# Side-chain substitutions in a minibinder for a peptidase C39-like protein

The surface covered by this binder combined a few beta strands, their surrounding loops and an acidic spot on a helix. It offered exposed aromatic rings in one area and a run of small and aliphatic residues in another. It belongs to a peptidase C39-like domain-containing protein from Enterobacterales.

Target sequence: MIEHQQQPTFNTCMSACIAMIASKPVGEVVELWHEKFQSKAEWLDDALDHYGIPYFYGHPKQGTLRNGFIYFLSVASLNIVGGLHQVIAVLVEGKEPVFLDPVMGRPGSKYYVFGEPKSTKEVAIISWTVDLAVPLAREQKA

The binder, 66 residues long, met this surface mainly through its second and third helices.

Starting design: NLSIEEQIEQFLDEKYDRLAADESPRAGPYAGRVLLYKEMYRNAVKEGFSDEELTIMLKNFKKQAV

All structures and outcomes here were computed, with no binding measurements behind them. Each step applied one or two substitutions to the running best, initially the starting design, and was compared with it.

## Step 1: P to H at position 29

Replacing P with H at position 29, in helix 2, was computed to be strongly unfavorable. The proline had rested against the target's W43, Y57, G58 and D131, of which histidine kept only W43 and D131. Proline's compact ring restricts the backbone, which may have helped seat this part of the helix.

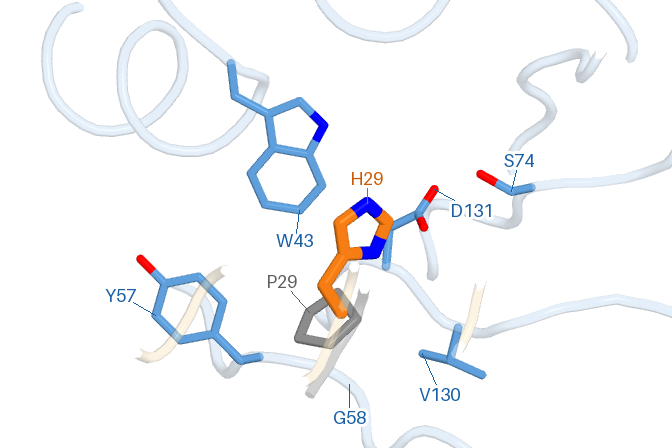
P to H at position 29, with the old side chain gray, the new one orange, and target residues including W43, Y57 and D131 blue. Dashes in these pictures mark polar contacts in a single prediction; the discussion ignores those that don't recur across predictions.

## Step 2: R to F at position 26, M to Y at position 57

R to F at position 26 in helix 2 and M to Y at position 57 in helix 3 were together computed to be highly unfavorable. The variant could not be placed reliably on the target. Arginine had formed salt bridges with target D45 and D46, while methionine had touched target V81 and G82. Losing the charge was a plausible cause, though the effects were not separated.

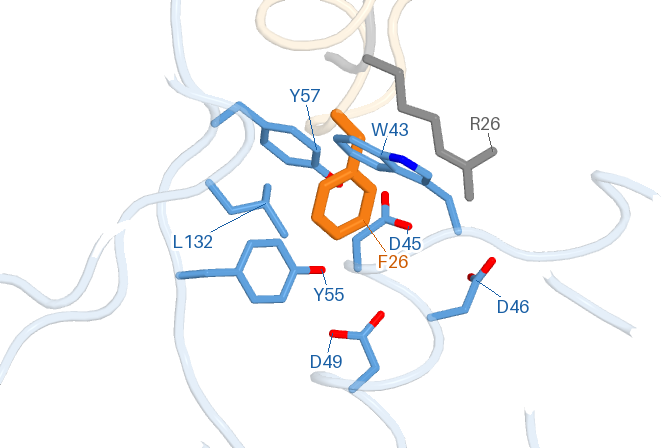
R to F at position 26, overlaid on the earlier pose near target W43, D45 and D46.

## Step 3: E to T at position 14, G to N at position 32

Pairing E to T at position 14 with G to N at position 32 was computed to be neutral. Position 14, in helix 1, had no lasting target contact either way. In helix 2, glycine had only grazed target P60 and T129, whereas asparagine packed against both and hydrogen-bonded to the target backbone at H59 and K61. Binder E39, however, lost its hydrogen bond to target S127. Neither substitution was kept.

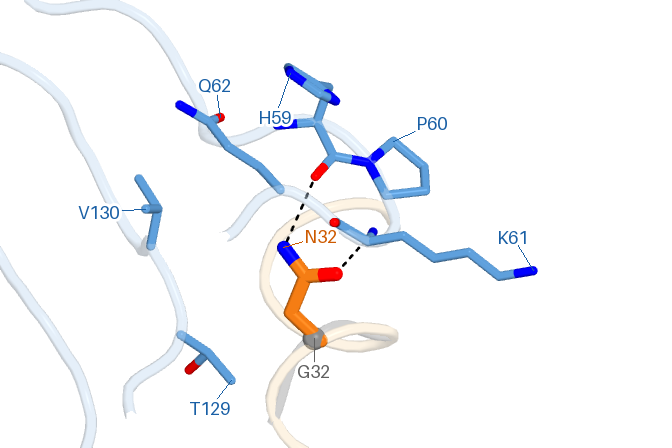
G to N at position 32, beside target H59, P60, K61 and T129.

## Step 4: P to Y at position 29

P to Y at position 29 was computed to be unfavorable. Of proline's target partners, tyrosine retained only D131, and binder R33 lost its salt bridge to that same aspartate. A large aromatic ring was probably a poor match for proline's shape.

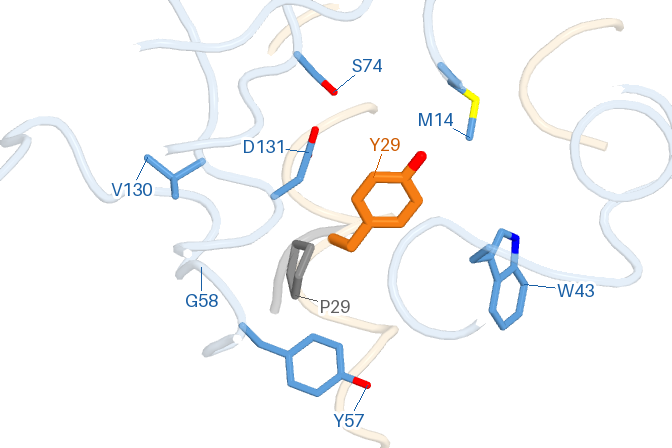
P to Y at position 29, among target W43, Y57, G58 and D131.

## Step 5: M to F at position 57

Changing M to F at position 57 made little computed difference, so methionine stayed. Both side chains lay against target V81 and G82, suggesting that this loop could accommodate either a flexible or an aromatic hydrophobic partner.

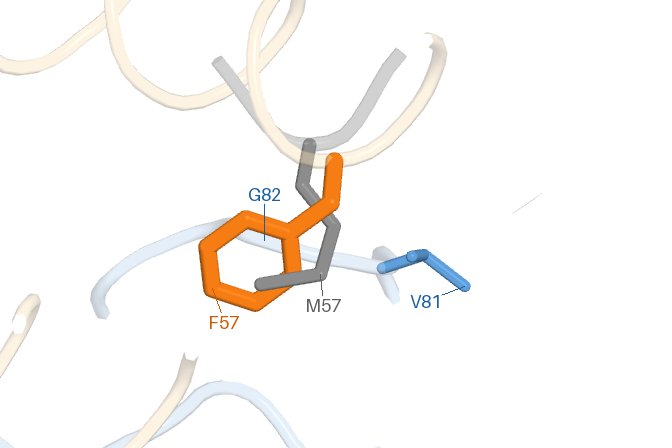
M to F at position 57, next to target V81 and G82.

## Step 6: R to H at position 26, P to G at position 29

The combination of R to H at position 26 and P to G at position 29 was computed to be very unfavorable. Histidine touched target W43 and Y57, but offered only a hydrogen bond to D45 in place of arginine's salt bridges. Glycine gave up proline's packing and scarcely reached target D131. Reduced charge and a looser backbone could both have contributed.

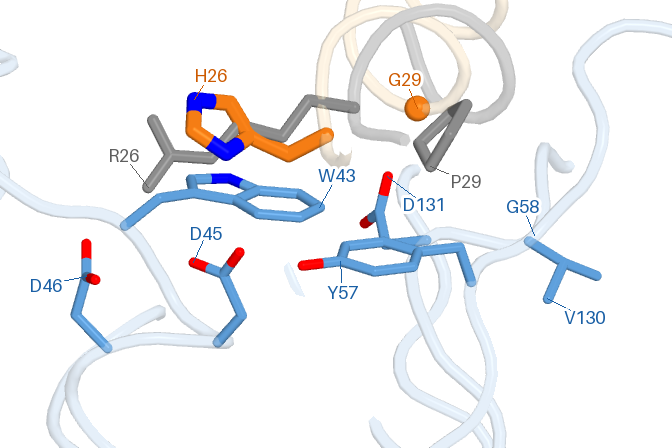
R to H at position 26 and P to G at position 29, with target W43, D45, D46 and D131.

## Step 7: P to F at position 25, G to T at position 32

Together, P to F at position 25 and G to T at position 32 were computed to be strongly unfavorable. Proline, in the loop before helix 2, had leaned on target Y57, and glycine had sat near target P60 and T129. No dependable binding arrangement emerged for the variant, so contacts could not show which substitution was responsible.

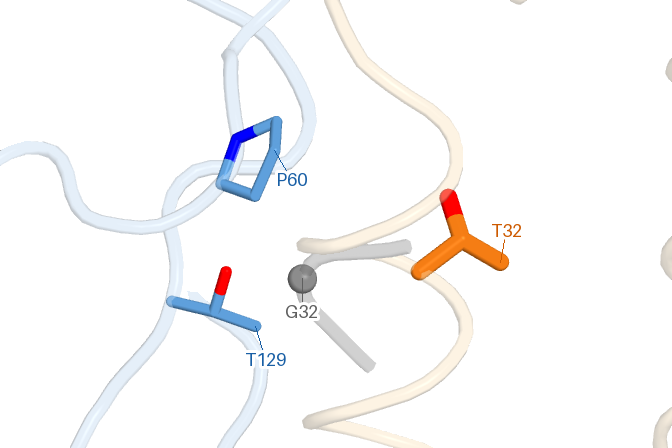
G to T at position 32, superimposed on the earlier pose beside target P60 and T129.

## Step 8: P to Y at position 29, K to D at position 62

P to Y at position 29, now with K to D at position 62, was computed to be roughly neutral. Tyrosine touched target W43 and D131 but lost Y57 and G58. Position 62, in helix 3, went from brushing target K40 to making a backbone hydrogen bond with it. An acidic residue near that lysine may have offset the cost seen in step 4, but the starting design remained the running best.

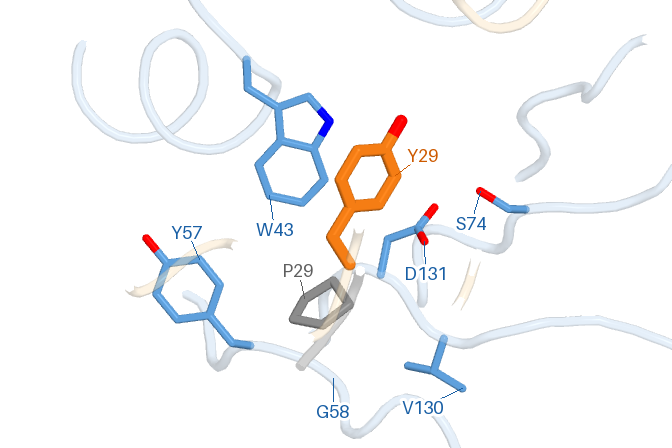
P to Y at position 29, near target W43, Y57 and D131.

## Step 9: P to K at position 25, G to N at position 32

Together, P to K at position 25 and G to N at position 32 were computed to be favorable, and both were carried forward. Lysine preserved the packing against target Y57. Asparagine again reached the target backbone at H59 and K61, and binder Y30 gained contact with target W43. Since the same asparagine bonds had accompanied no gain in step 3, lysine may have mattered, though it was never tried alone.

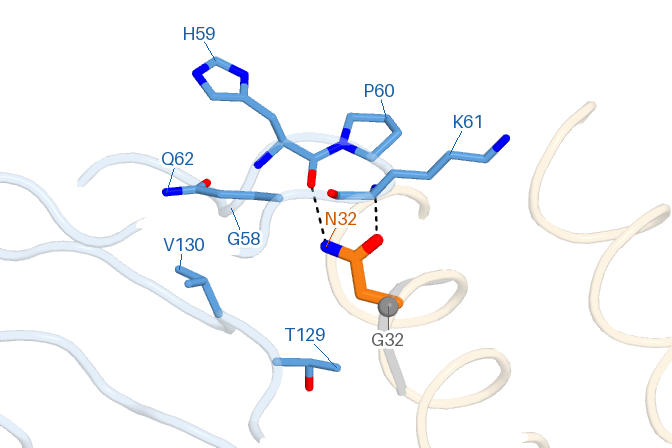
G to N at position 32, alongside target H59, P60, K61 and T129.

## Step 10: R to K at position 33

The computed effect of R to K at position 33, in helix 2, was negligible. Lysine kept the salt bridge to target D131 and the packing against L84, while losing arginine's contacts with target W43 and S74. A long, positive side chain seemed sufficient, and arginine stayed.

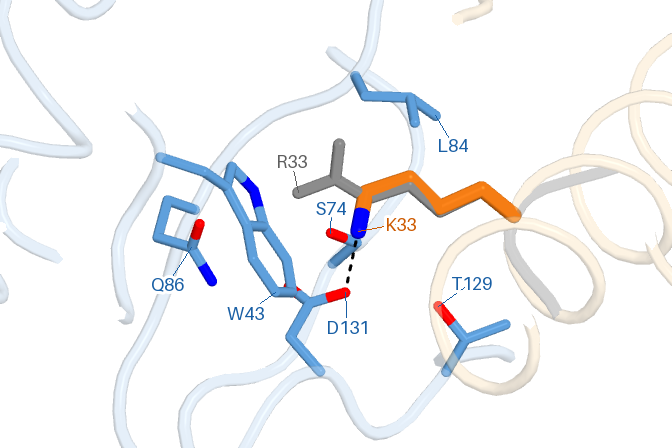
R to K at position 33, with target W43, S74, L84 and D131.

## Step 11: Y to M at position 37

Replacing Y with M at position 37, in helix 2, was computed to be favorable and gave a new running best. Both residues packed against target L84, but flexible methionine may have fitted the leucine more comfortably than a rigid ring. Elsewhere, binder I56 gained contact with target V81, and backbone hydrogen bonding to target K40 shifted from binder K63 and A65 to K62.

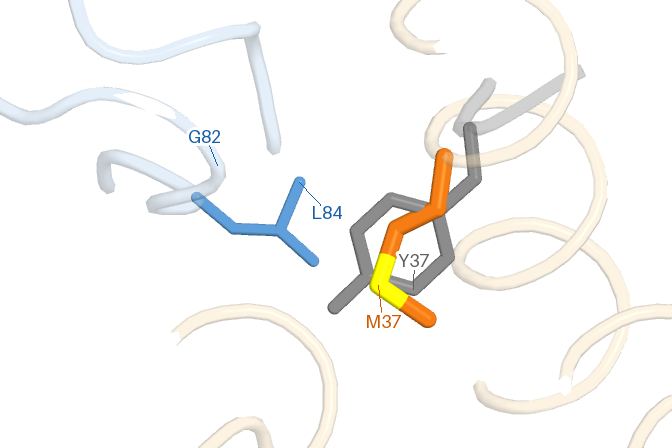
Y to M at position 37, beside target G82 and L84.

## Step 12: Y to F at position 30, N to G at position 32

Y to F at position 30 with N to G at position 32 was computed to be neutral, and neither was adopted. Phenylalanine maintained tyrosine's contact from helix 2 to target W43. Glycine surrendered the hydrogen bonds to target H59 and K61, which suggested that they contributed little overall.

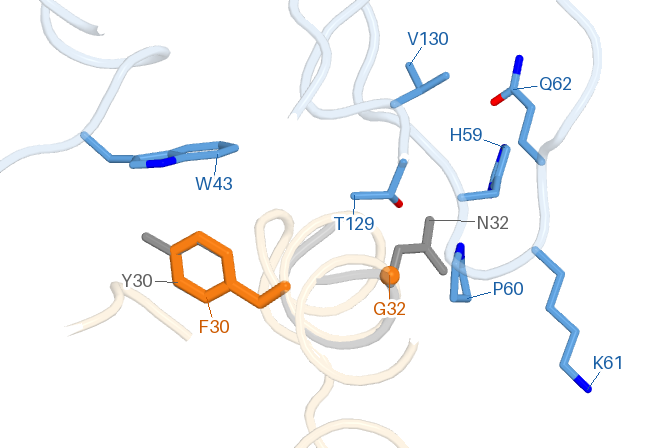
N to G at position 32 and Y to F at position 30, with target W43, H59, P60 and K61.

## Step 13: L to D at position 36, Q to R at position 64

Combining L to D at position 36 with Q to R at position 64 was computed to be severely unfavorable, leaving no trustworthy pose. Leucine, in helix 2, had nestled among target S74, V75, L84 and T129. Glutamine, in the binder's tail, had touched target G83 and hydrogen-bonded to the backbone of target L84. Burying aspartate's charge would probably be costly, although the arginine could also have contributed.

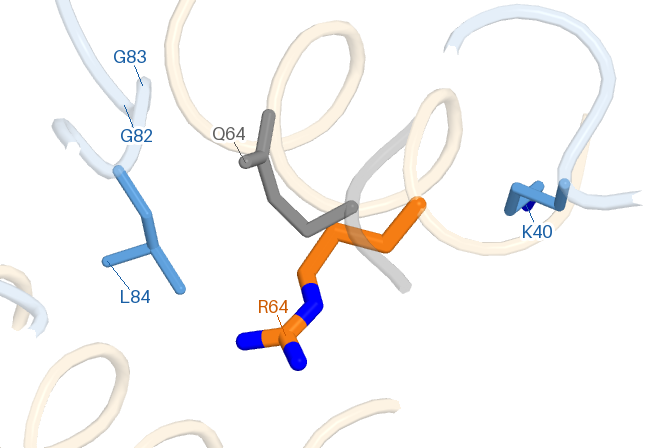
Q to R at position 64, overlaid on the earlier pose near target K40, G83 and L84.

## Step 14: R to F at position 26, K to Y at position 63

R to F at position 26 plus K to Y at position 63 was computed to be unfavorable by a wide margin. Phenylalanine still met target W43 but could not form salt bridges with D45 and D46. In helix 3, position 63 traded a glancing contact with target K40 for a hydrogen bond to target Q38. As in steps 2 and 6, losing binder R26 was a likely cause, though not an isolated one.

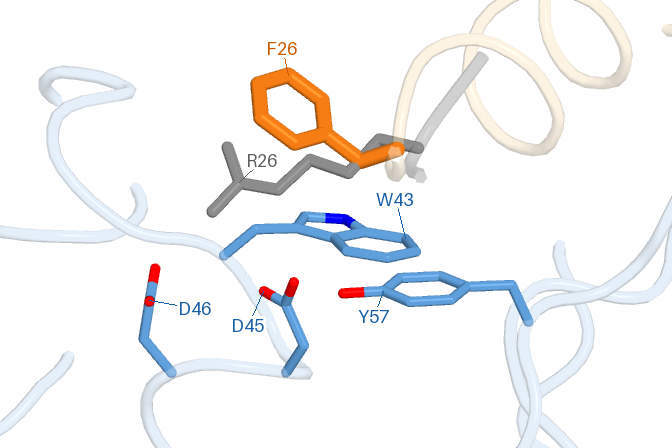
R to F at position 26, among target W43, D45, D46 and Y57.

## Step 15: P to L at position 29

On its own, P to L at position 29 was computed to be strongly unfavorable. Leucine retained all of proline's target partners, W43, Y57, G58 and D131, so those contacts did not explain the result. Proline's shape or backbone constraint probably mattered more than which residues it touched.

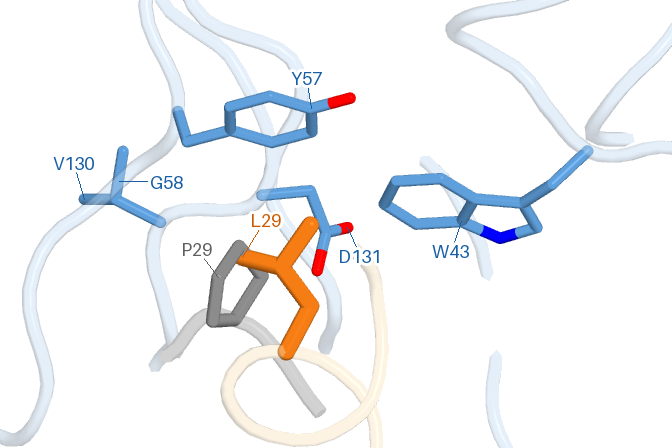
P to L at position 29, beside target W43, Y57, G58 and D131.

## Step 16: N to A at position 32

N to A at position 32 was computed to be neither favorable nor unfavorable. Alanine kept the packing against target P60 and T129 without asparagine's hydrogen bonds, while binder R33 regained a salt bridge to target D131. The running best was unchanged.

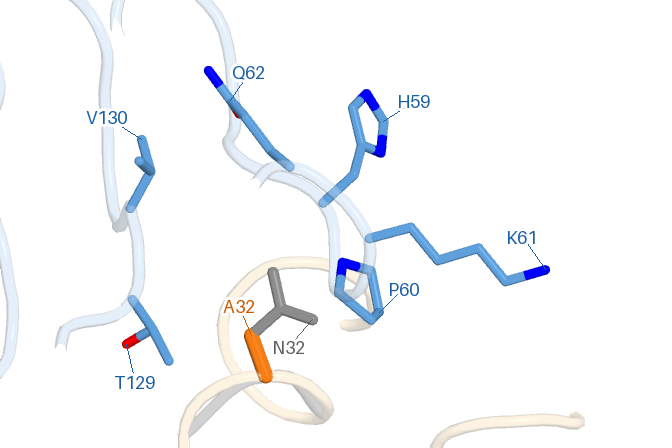
N to A at position 32, near target H59, P60, K61 and T129.

## Step 17: N to S at position 32

With N to S at position 32, the computed outcome was essentially level, and asparagine stayed. Serine hydrogen-bonded to the backbone of target H59 and touched T129, but lost target P60 and K61. The position appeared to tolerate several small side chains.

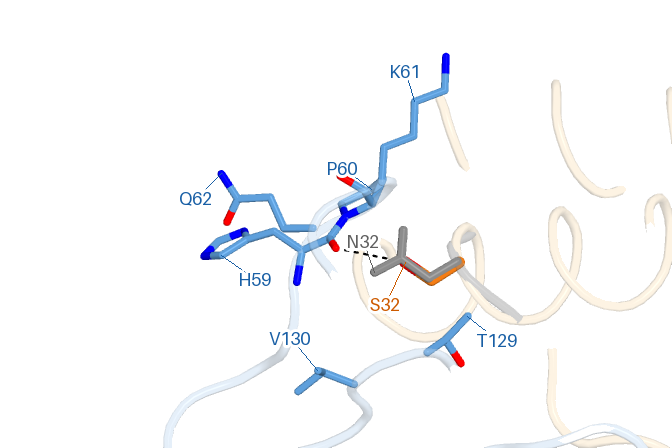
N to S at position 32, with target H59, P60, K61 and T129.

## The resulting design

The overall best came from step 11 and carried P to K at position 25, G to N at position 32 and Y to M at position 37. It was computed to be far more favorable than the start, with a confidently predicted interface.

Final design: NLSIEEQIEQFLDEKYDRLAADESKRAGPYANRVLLMKEMYRNAVKEGFSDEELTIMLKNFKKQAV

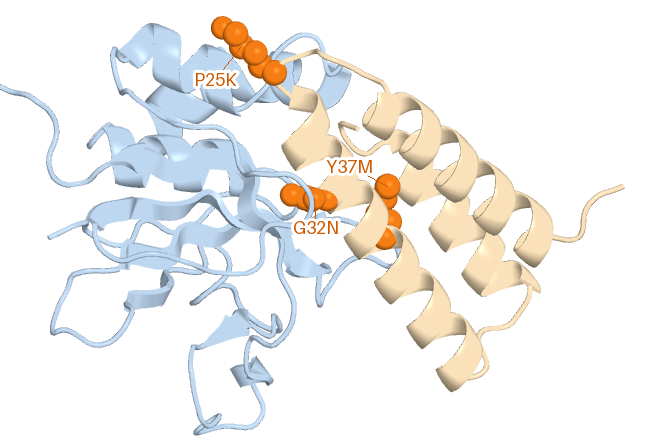
The final complex, with the target pale blue, the binder pale orange, and side chains that differ from the start as orange spheres.

## What this target wants from a binder

The predictions favored arginine at binder position 26, facing target W43, D45 and D46, and proline at position 29, against target W43, Y57, G58 and D131. Arginine and lysine served about equally at position 33.

The favored design also covered the target's V75, A76 and L84 region with hydrophobic binder residues L36, M37 and M40, with methionine preferred over tyrosine at 37. Binder I56, M57 and F61 packed along the target loop at V81 and G82, while binder N60 and Q64 supplied hydrogen bonds to the nearby target backbone. Phenylalanine was also acceptable at 57. Lysine at 25 was favored together with asparagine at 32, although alanine or serine then did about as well at 32.

The predictions argued against replacing binder P29. On the less direct evidence of paired substitutions, they also discouraged removing the positive charge at 26, combining aspartate at 36 with arginine at 64, and pairing phenylalanine at 25 with threonine at 32.